# Varying a Minibinder Against a DUF4359 Domain-Containing Protein

Our target is a DUF4359 domain-containing protein from a Flavobacteriales bacterium.

Target sequence: MDLKRRLQLYLVGLVIGGVAAYFFYGDRLTNAAWTPEEKIKQRLRSTLIQAAPEAQRALQERALQLADVRAAVDRATIDLGRTVRTSDTLYYAVDTDLKGENVRLIVVGLRDFDRDSTATLWRIEQRQ

Starting minibinder sequence: DIEEKLLEFIDKNQEKYQESEAGRHEFLLELFRLYRRLDRPFDSKKYESLIQKTQTLIDAHISNEEFFRLVKEILESQ

Predicted starting complex, target first:
Amino acid sequence: MDLKRRLQLYLVGLVIGGVAAYFFYGDRLTNAAWTPEEKIKQRLRSTLIQAAPEAQRALQERALQLADVRAAVDRATIDLGRTVRTSDTLYYAVDTDLKGENVRLIVVGLRDFDRDSTATLWRIEQRQ
Amino acid sequence: DIEEKLLEFIDKNQEKYQESEAGRHEFLLELFRLYRRLDRPFDSKKYESLIQKTQTLIDAHISNEEFFRLVKEILESQ
Repeated sequence: MDLKRRLQLYLVGLVIGGVAAYFFYGDRLTNAAWTPEEKIKQRLRSTLIQAAPEAQRALQERALQLADVRAAVDRATIDLGRTVRTSDTLYYAVDTDLKGENVRLIVVGLRDFDRDSTATLWRIEQRQ
Repeated sequence: DIEEKLLEFIDKNQEKYQESEAGRHEFLLELFRLYRRLDRPFDSKKYESLIQKTQTLIDAHISNEEFFRLVKEILESQ
């Protein structure tokens, strides 16, 4: 098989894969976020956020709602060095401010977004 | 029409979740699973906007009846 035929097969495969991906992930493919940080933020924007019991208490003590957490995540810096990946679970270290307080949010999500589109605020850690 | 199917989902499942301790989060999760199945081609910006708007309702001090009404209004305003 010559080079031209191999390239044609690769191109057909790319087109088929691209069409399938477009039907499932359209804007992600066309709005390429090349940094790992931006990819993580885009993922978190596609989740409903809830809080574990301890984090819920911490939010109540600060008079904050989950919507405030979502806004804080959007403006945050993702600490990739402190983000932990397991086989099923992602533990994001999200550095941001809440009412002027410098915090690290531990946000937990599943690797398989099709199974569960929930992100859980596990803990609020004070930075500084 | 994706909107019509989502509104049908709300109407069919409202009673189930209205009496459940599972609550608003589980209902929205199922609604958005359906959205992801139906929206072709998928508009992620519209999806993220819907999540953001409905997120505020989860811990709002409103009745569950009002919650479902507001979710429907958010969908219809798109």

Every structure and binding effect we discuss is predicted by computation, and none is measured in a laboratory.

## Trial 1: H25S

What the H25S variant does to predicted binding, relative to the starting design, is reduce it. His25, on the binder's second helix, rests against the target's Leu48, Gln50 and Thr118, and hydrogen-bonds to that threonine. With serine, no reliable bound arrangement emerges. Serine can form hydrogen bonds too, but it is probably too small to replace the ring's packing. The starting design remains our reference, the best design so far.

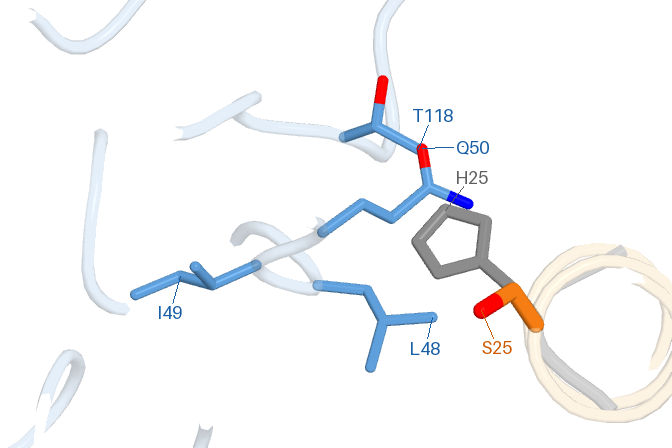
H25S near target Leu48, Gln50 and Thr118, with the old side chain gray, the new one orange and target residues blue. Each close-up shows one of several predicted models, with close polar atoms joined by dashes; the text follows the consensus of the predictions, so the two can differ.

## Trial 2: S44Q

The predicted affinity conferred by S44Q exceeds that of the reference. Ser44, on the binder's third helix, has no lasting contact with the target, whereas glutamine hydrogen-bonds to target Ser46. Its extra length plausibly brings a polar group within reach. Farther along the helix, binder Gln55 now packs against target Arg70, and binder Thr56 against target Ala67. We carry S44Q forward.

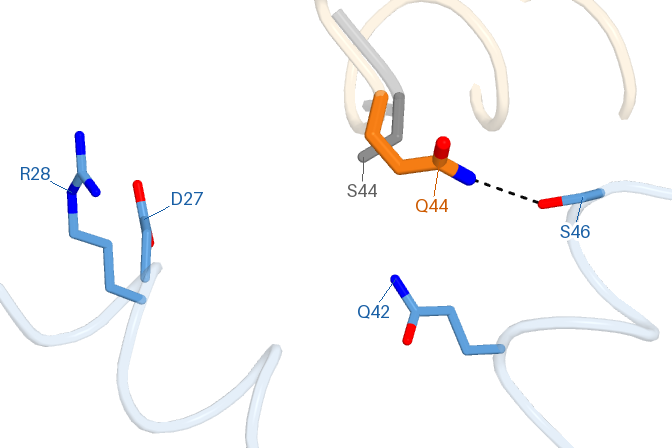
S44Q with target Gln42 and Ser46.

## Trial 3: I51L

With I51L, the binder's modelled affinity for the target falls. Ile51, on the third helix, lies against target Leu48. Leucine keeps that contact and adds target Thr47. Nearby, binder Tyr47 gains a hydrogen bond to the backbone of target Ser46, while binder Gln55 trades packing against target Arg70 for Leu48. These contacts don't clearly explain the decline, though isoleucine's branching may fit better. We keep Ile51.

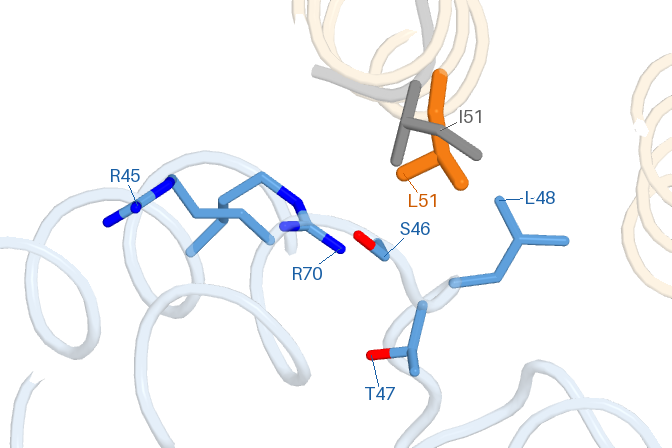
I51L with target Thr47, Leu48 and Arg70.

## Trial 4: Q55W

The computed effect of Q55W on binding, judged against the reference, is a large reduction. Consider what this third-helix glutamine does: it hydrogen-bonds to the target's Ile49 backbone and to Arg70, and it nestles against both. Tryptophan is much bulkier and lacks the amide oxygen that accepts hydrogen bonds. Either difference could explain why the variant cannot be placed on the target with confidence.

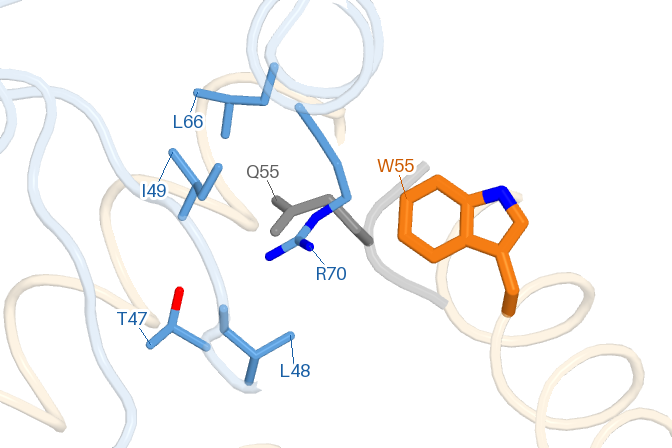
Q55W overlaid on the reference pose, with target Ile49 and Arg70.

## Trial 5: H25Q

Next we evaluate H25Q, which badly hurts predicted binding. Glutamine can often mimic histidine's hydrogen bonding, yet here it yields no dependable complex. Polarity alone seems insufficient, and the flat ring may be what fits against target Leu48, Gln50 and Thr118.

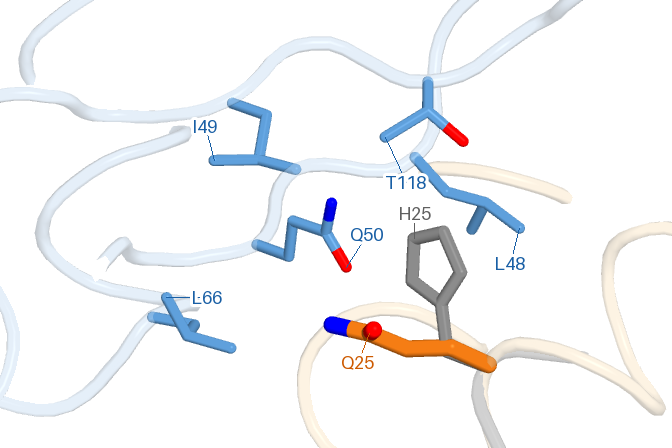
H25Q overlaid on the reference pose, with target Leu48, Gln50 and Thr118.

## Trial 6: H25F

What H25F does to modelled binding is reduce it sharply. Phenylalanine supplies a flat ring but cannot hydrogen-bond to target Thr118, and the binder's placement becomes uncertain. Taken with serine and glutamine, this suggests that the site wants a compact ring and a polar atom together, as histidine provides.

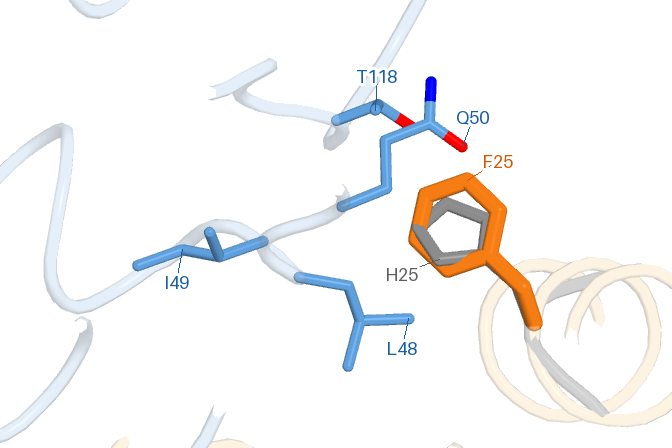
H25F overlaid on the reference pose, with target Leu48, Gln50 and Thr118.

## Trial 7: H25F+Q55E

The expected affinity of H25F+Q55E trails far behind that of the reference, and no convincing complex emerges. Binder position 25 again lacks the means to bond to target Thr118. Glutamate at 55 might attract target Arg70, but it gives up glutamine's hydrogen-bond donor, a likely partner for the target's Ile49 backbone. Since H25F is very damaging alone, we cannot tell what Q55E contributes.

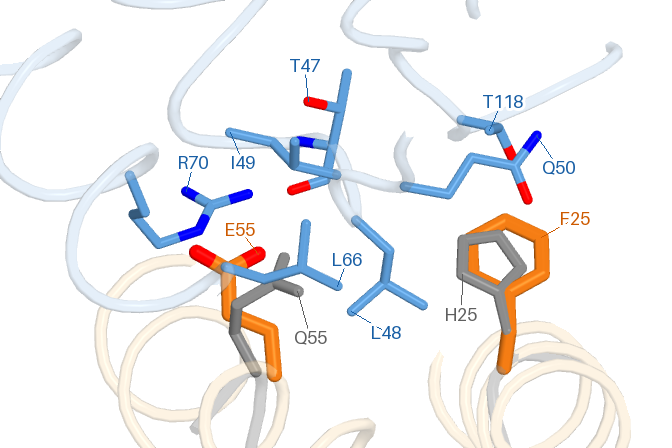
H25F+Q55E overlaid on the reference pose, with target Ile49, Arg70 and Thr118.

## Trial 8: L29M+Q44H

With L29M+Q44H, predicted affinity falls. Leu29, on the binder's second helix, sits against target Leu48 and Ser117, while the more flexible methionine only grazes that area. Histidine at binder position 44 merely brushes target Ser46, where glutamine makes a hydrogen bond. Binder Thr56 also loses its packing with target Ala67. Either mutation could be responsible, and we keep neither.

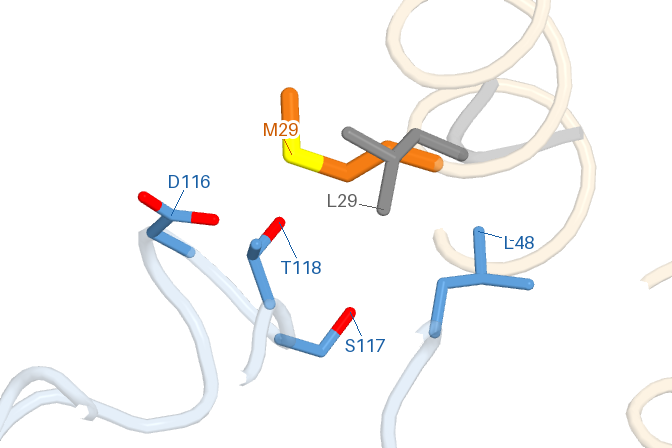
L29M with target Leu48, Asp116, Ser117 and Thr118.

## Trial 9: L29K

The effect of L29K on computed binding is an improvement. Leucine's packing against target Leu48 and Ser117 gives way to a salt bridge between lysine and target Asp116. Along the same helix, binder Arg33 gains a hydrogen bond to the backbone of target Arg115, and binder Arg36 meets target Phe113 and forms a salt bridge with Asp114.

Positive charge appears to suit this stretch of target aspartates, enough to outweigh the packing lost between binder Gln55 and target Arg70, and between binder Thr56 and target Ala67. Our reference now carries S44Q+L29K.

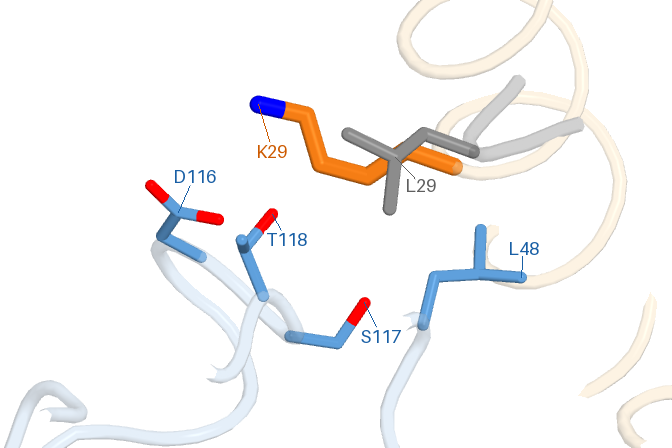
L29K with target Leu48, Asp116 and Ser117.

## Trial 10: I51Y

We turn to I51Y, which severely hurts predicted binding. Isoleucine offers a compact hydrophobic surface to target Leu48, and with tyrosine there is no trustworthy docking arrangement. The likeliest reading is that a long, rigid aromatic side chain needs more room than lies between the third helix and the target.

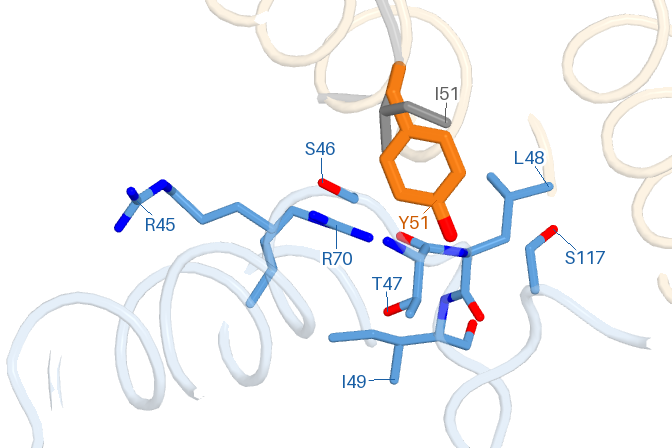
I51Y overlaid on the reference pose, with target Ser46, Thr47 and Leu48.

## Trial 11: D59E

What D59E does to expected binding is weaken it greatly. In the reference, the binder's third-helix Asp59 only skims target Gln65 and Leu66, although in the starting design it hydrogen-bonds to the Leu66 backbone. Glutamate keeps the charge and adds one methylene, yet leaves the complex poorly defined. Length may matter here, but such light contacts don't explain so large a loss.

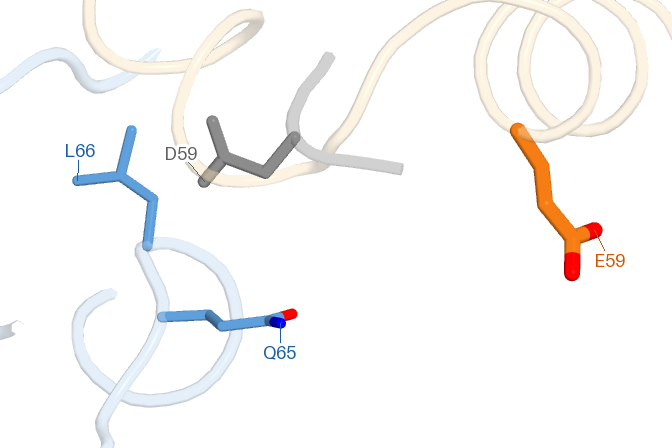
D59E overlaid on the reference pose, with target Gln65 and Leu66.

## Trial 12: I51T

The modelled affinity conferred by I51T trails that of the reference. Threonine replaces packing against target Leu48 with hydrogen bonds to the target's Arg45 backbone and Arg70. Meanwhile, binder Gln55 loses its own bond to Arg70, and binder Arg33 loses its bond to target Arg115. New polar contacts apparently fail to repay the loss of hydrophobic surface and established bonds.

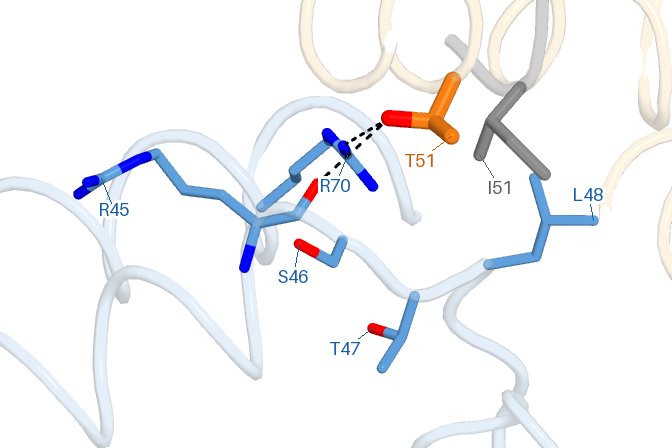
I51T with target Arg45, Leu48 and Arg70.

## Trial 13: H25Q+Q55I

With H25Q+Q55I, computed affinity falls steeply, and the binder has no well-supported position on the target. Isoleucine's side chain cannot reproduce the hydrogen bonds from binder Gln55 to target Ile49 and Arg70, and the histidine ring facing target Thr118 is gone too. H25Q is already very costly alone, so the share due to Q55I stays unknown.

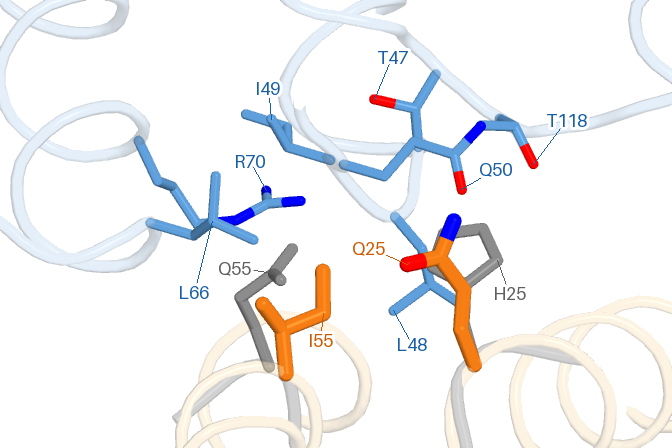
H25Q+Q55I overlaid on the reference pose, with target Ile49, Arg70 and Thr118.

## Trial 14: I51F

The predicted effect of I51F on binding is a large reduction. Phenylalanine is hydrophobic, like the isoleucine that touches target Leu48, but it gives no reliable complex. Because tyrosine behaves the same way, aromatic bulk looks a more likely cause than tyrosine's hydroxyl.

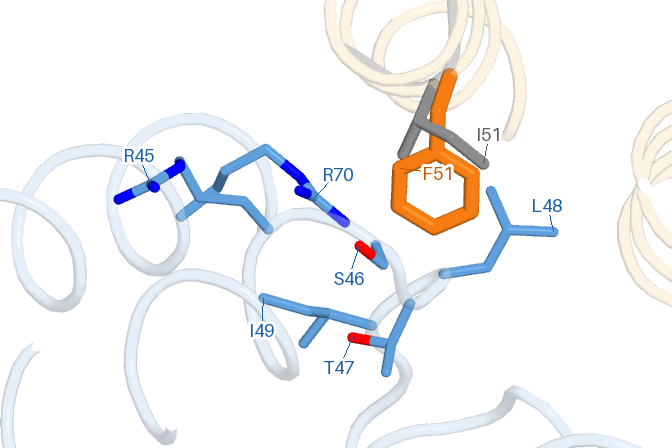
I51F overlaid on the reference pose, with target Ser46, Thr47 and Leu48.

## Trial 15: H25Q+R36N

Now we evaluate H25Q+R36N, which greatly hurts modelled binding. Binder Gln25 makes only glancing contact with target Leu48, Gln50 and Leu66, without histidine's bond to Thr118. Binder Asn36, short and neutral, just reaches target Ser117, giving up arginine's packing with Phe113 and salt bridge to Asp114. Both second-helix positions lose contacts, but H25Q alone might account for the result.

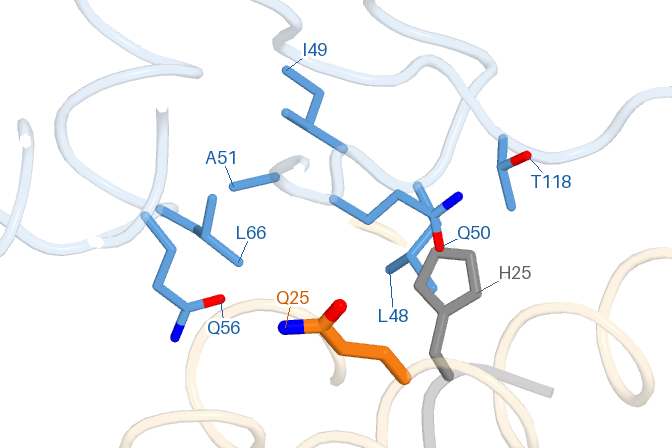
H25Q with target Leu48, Gln50, Leu66 and Thr118.

## Trial 16: Y47H

What Y47H does to predicted binding is cut it substantially. Tyr47, on the binder's third helix, leans on target Ser46 and hydrogen-bonds to its backbone. Histidine keeps the packing but loses the bond, presumably because it cannot reach as far. The salt bridge from binder Arg36 to target Asp114 also disappears, and gains such as a bond from binder His25 to target Gln50 do not compensate.

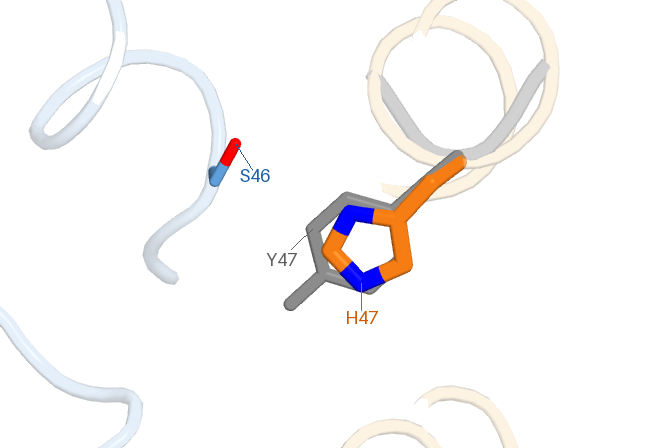
Y47H with target Ser46, the earlier binder overlaid on the variant's pose.

## Trial 17: R36Q+E48D

The computed affinity of R36Q+E48D lies far below that of the reference. Neutral Gln36 on the binder loses arginine's salt bridge to target Asp114 and its contact with Phe113. On the third helix, the shorter Asp48 hydrogen-bonds to target Ser46 but loses glutamate's salt bridge to target Arg45. Binder Lys29 also parts from target Asp116. Lost charge pairing is a plausible cause, though we cannot separate the two mutations.

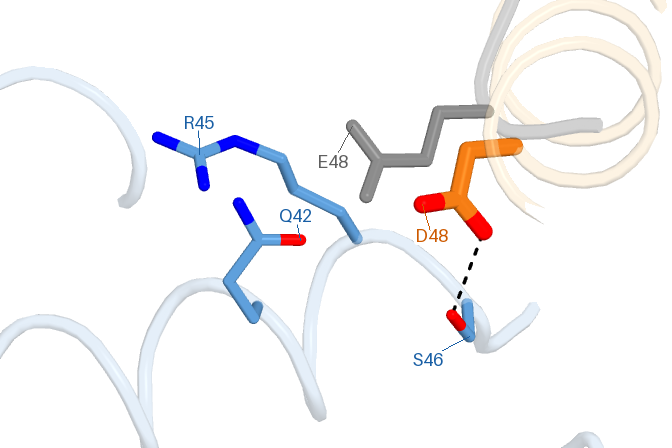
E48D with target Gln42, Arg45 and Ser46.

## Trial 18: T56P+H61K

With T56P+H61K, predicted affinity rises. Binder Thr56 hardly meets target Ala67, whereas proline's nonpolar ring settles against it. Binder Gln55 regains packing with target Arg70 as binder Gln52 loses it, and binder Ile51 shifts from target Leu48 to Ser46 and Thr47.

Proline usually strains a helix, but here it may adjust how the third helix sits. Binder position 61, in a loop, makes no steady target contact as either histidine or lysine. Still, neither mutation is tested alone, so the credit belongs to the pair, and both join the reference.

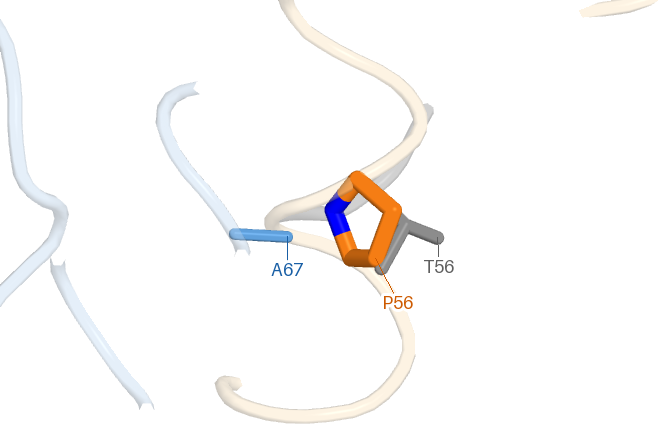
T56P with target Ala67.

## Trial 19: I51R

The expected effect of I51R on binding, judged against the new reference, is a large reduction. Binder Ile51 now rests on target Ser46 and Thr47, and arginine leaves no credible bound arrangement. A long, positive side chain probably crowds this spot and may be repelled by target Arg45 and Arg70. Isoleucine stays.

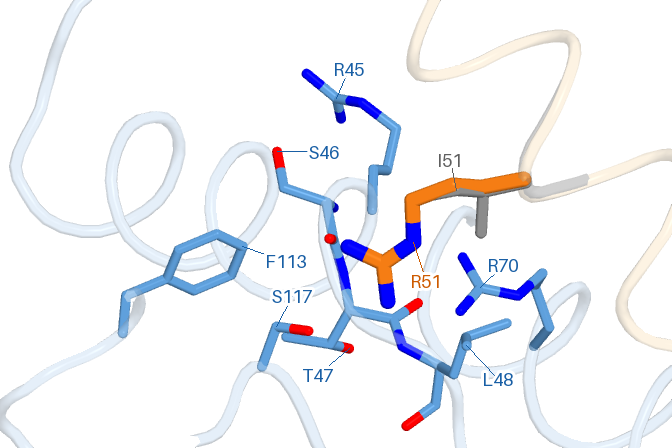
I51R overlaid on the reference pose, with target Arg45, Ser46, Thr47 and Arg70.

## What this target wants from a binder

Our best design overall carries L29K+S44Q+T56P+H61K. It is predicted to bind far better than the starting design, and its interface is modelled with confidence.

Final sequence: DIEEKLLEFIDKNQEKYQESEAGRHEFLKELFRLYRRLDRPFDQKKYESLIQKTQPLIDAKISNEEFFRLVKEILESQ

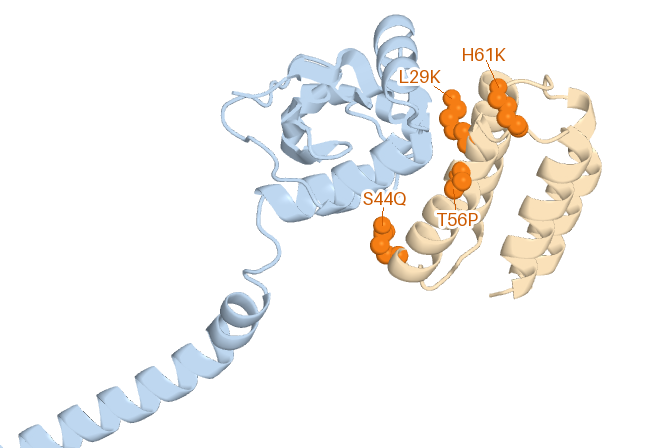
The whole final complex, with the target pale blue, the binder pale orange and side chains that differ from the start as orange spheres.

On the binder's second helix, the predictions favor histidine at 25, whose polar ring both packs and bonds to target Thr118, with binder Leu28 alongside against target Leu48. They also favor long, positive side chains farther on: Lys29, Arg33 and Arg36 engage the target from Phe113 to Asp116.

On the third helix, they favor polar groups with suitable reach: Gln44 and Tyr47 for target Ser46, Glu48 for target Arg45, Gln55 for target Ile49 and Arg70, and Asp59 for the backbone of target Leu66. Position 51 does best with isoleucine, and proline at 56, against target Ala67, is favored in company with binder Lys61.

The predictions argue against replacing the binder's His25 or Gln55, putting aromatic, charged or polar side chains at 51, shortening Tyr47, lengthening Asp59, or giving up the salt bridges. Even swaps that look conservative, such as I51L and D59E, are predicted to weaken binding, so shape and reach seem to matter here as much as chemical class.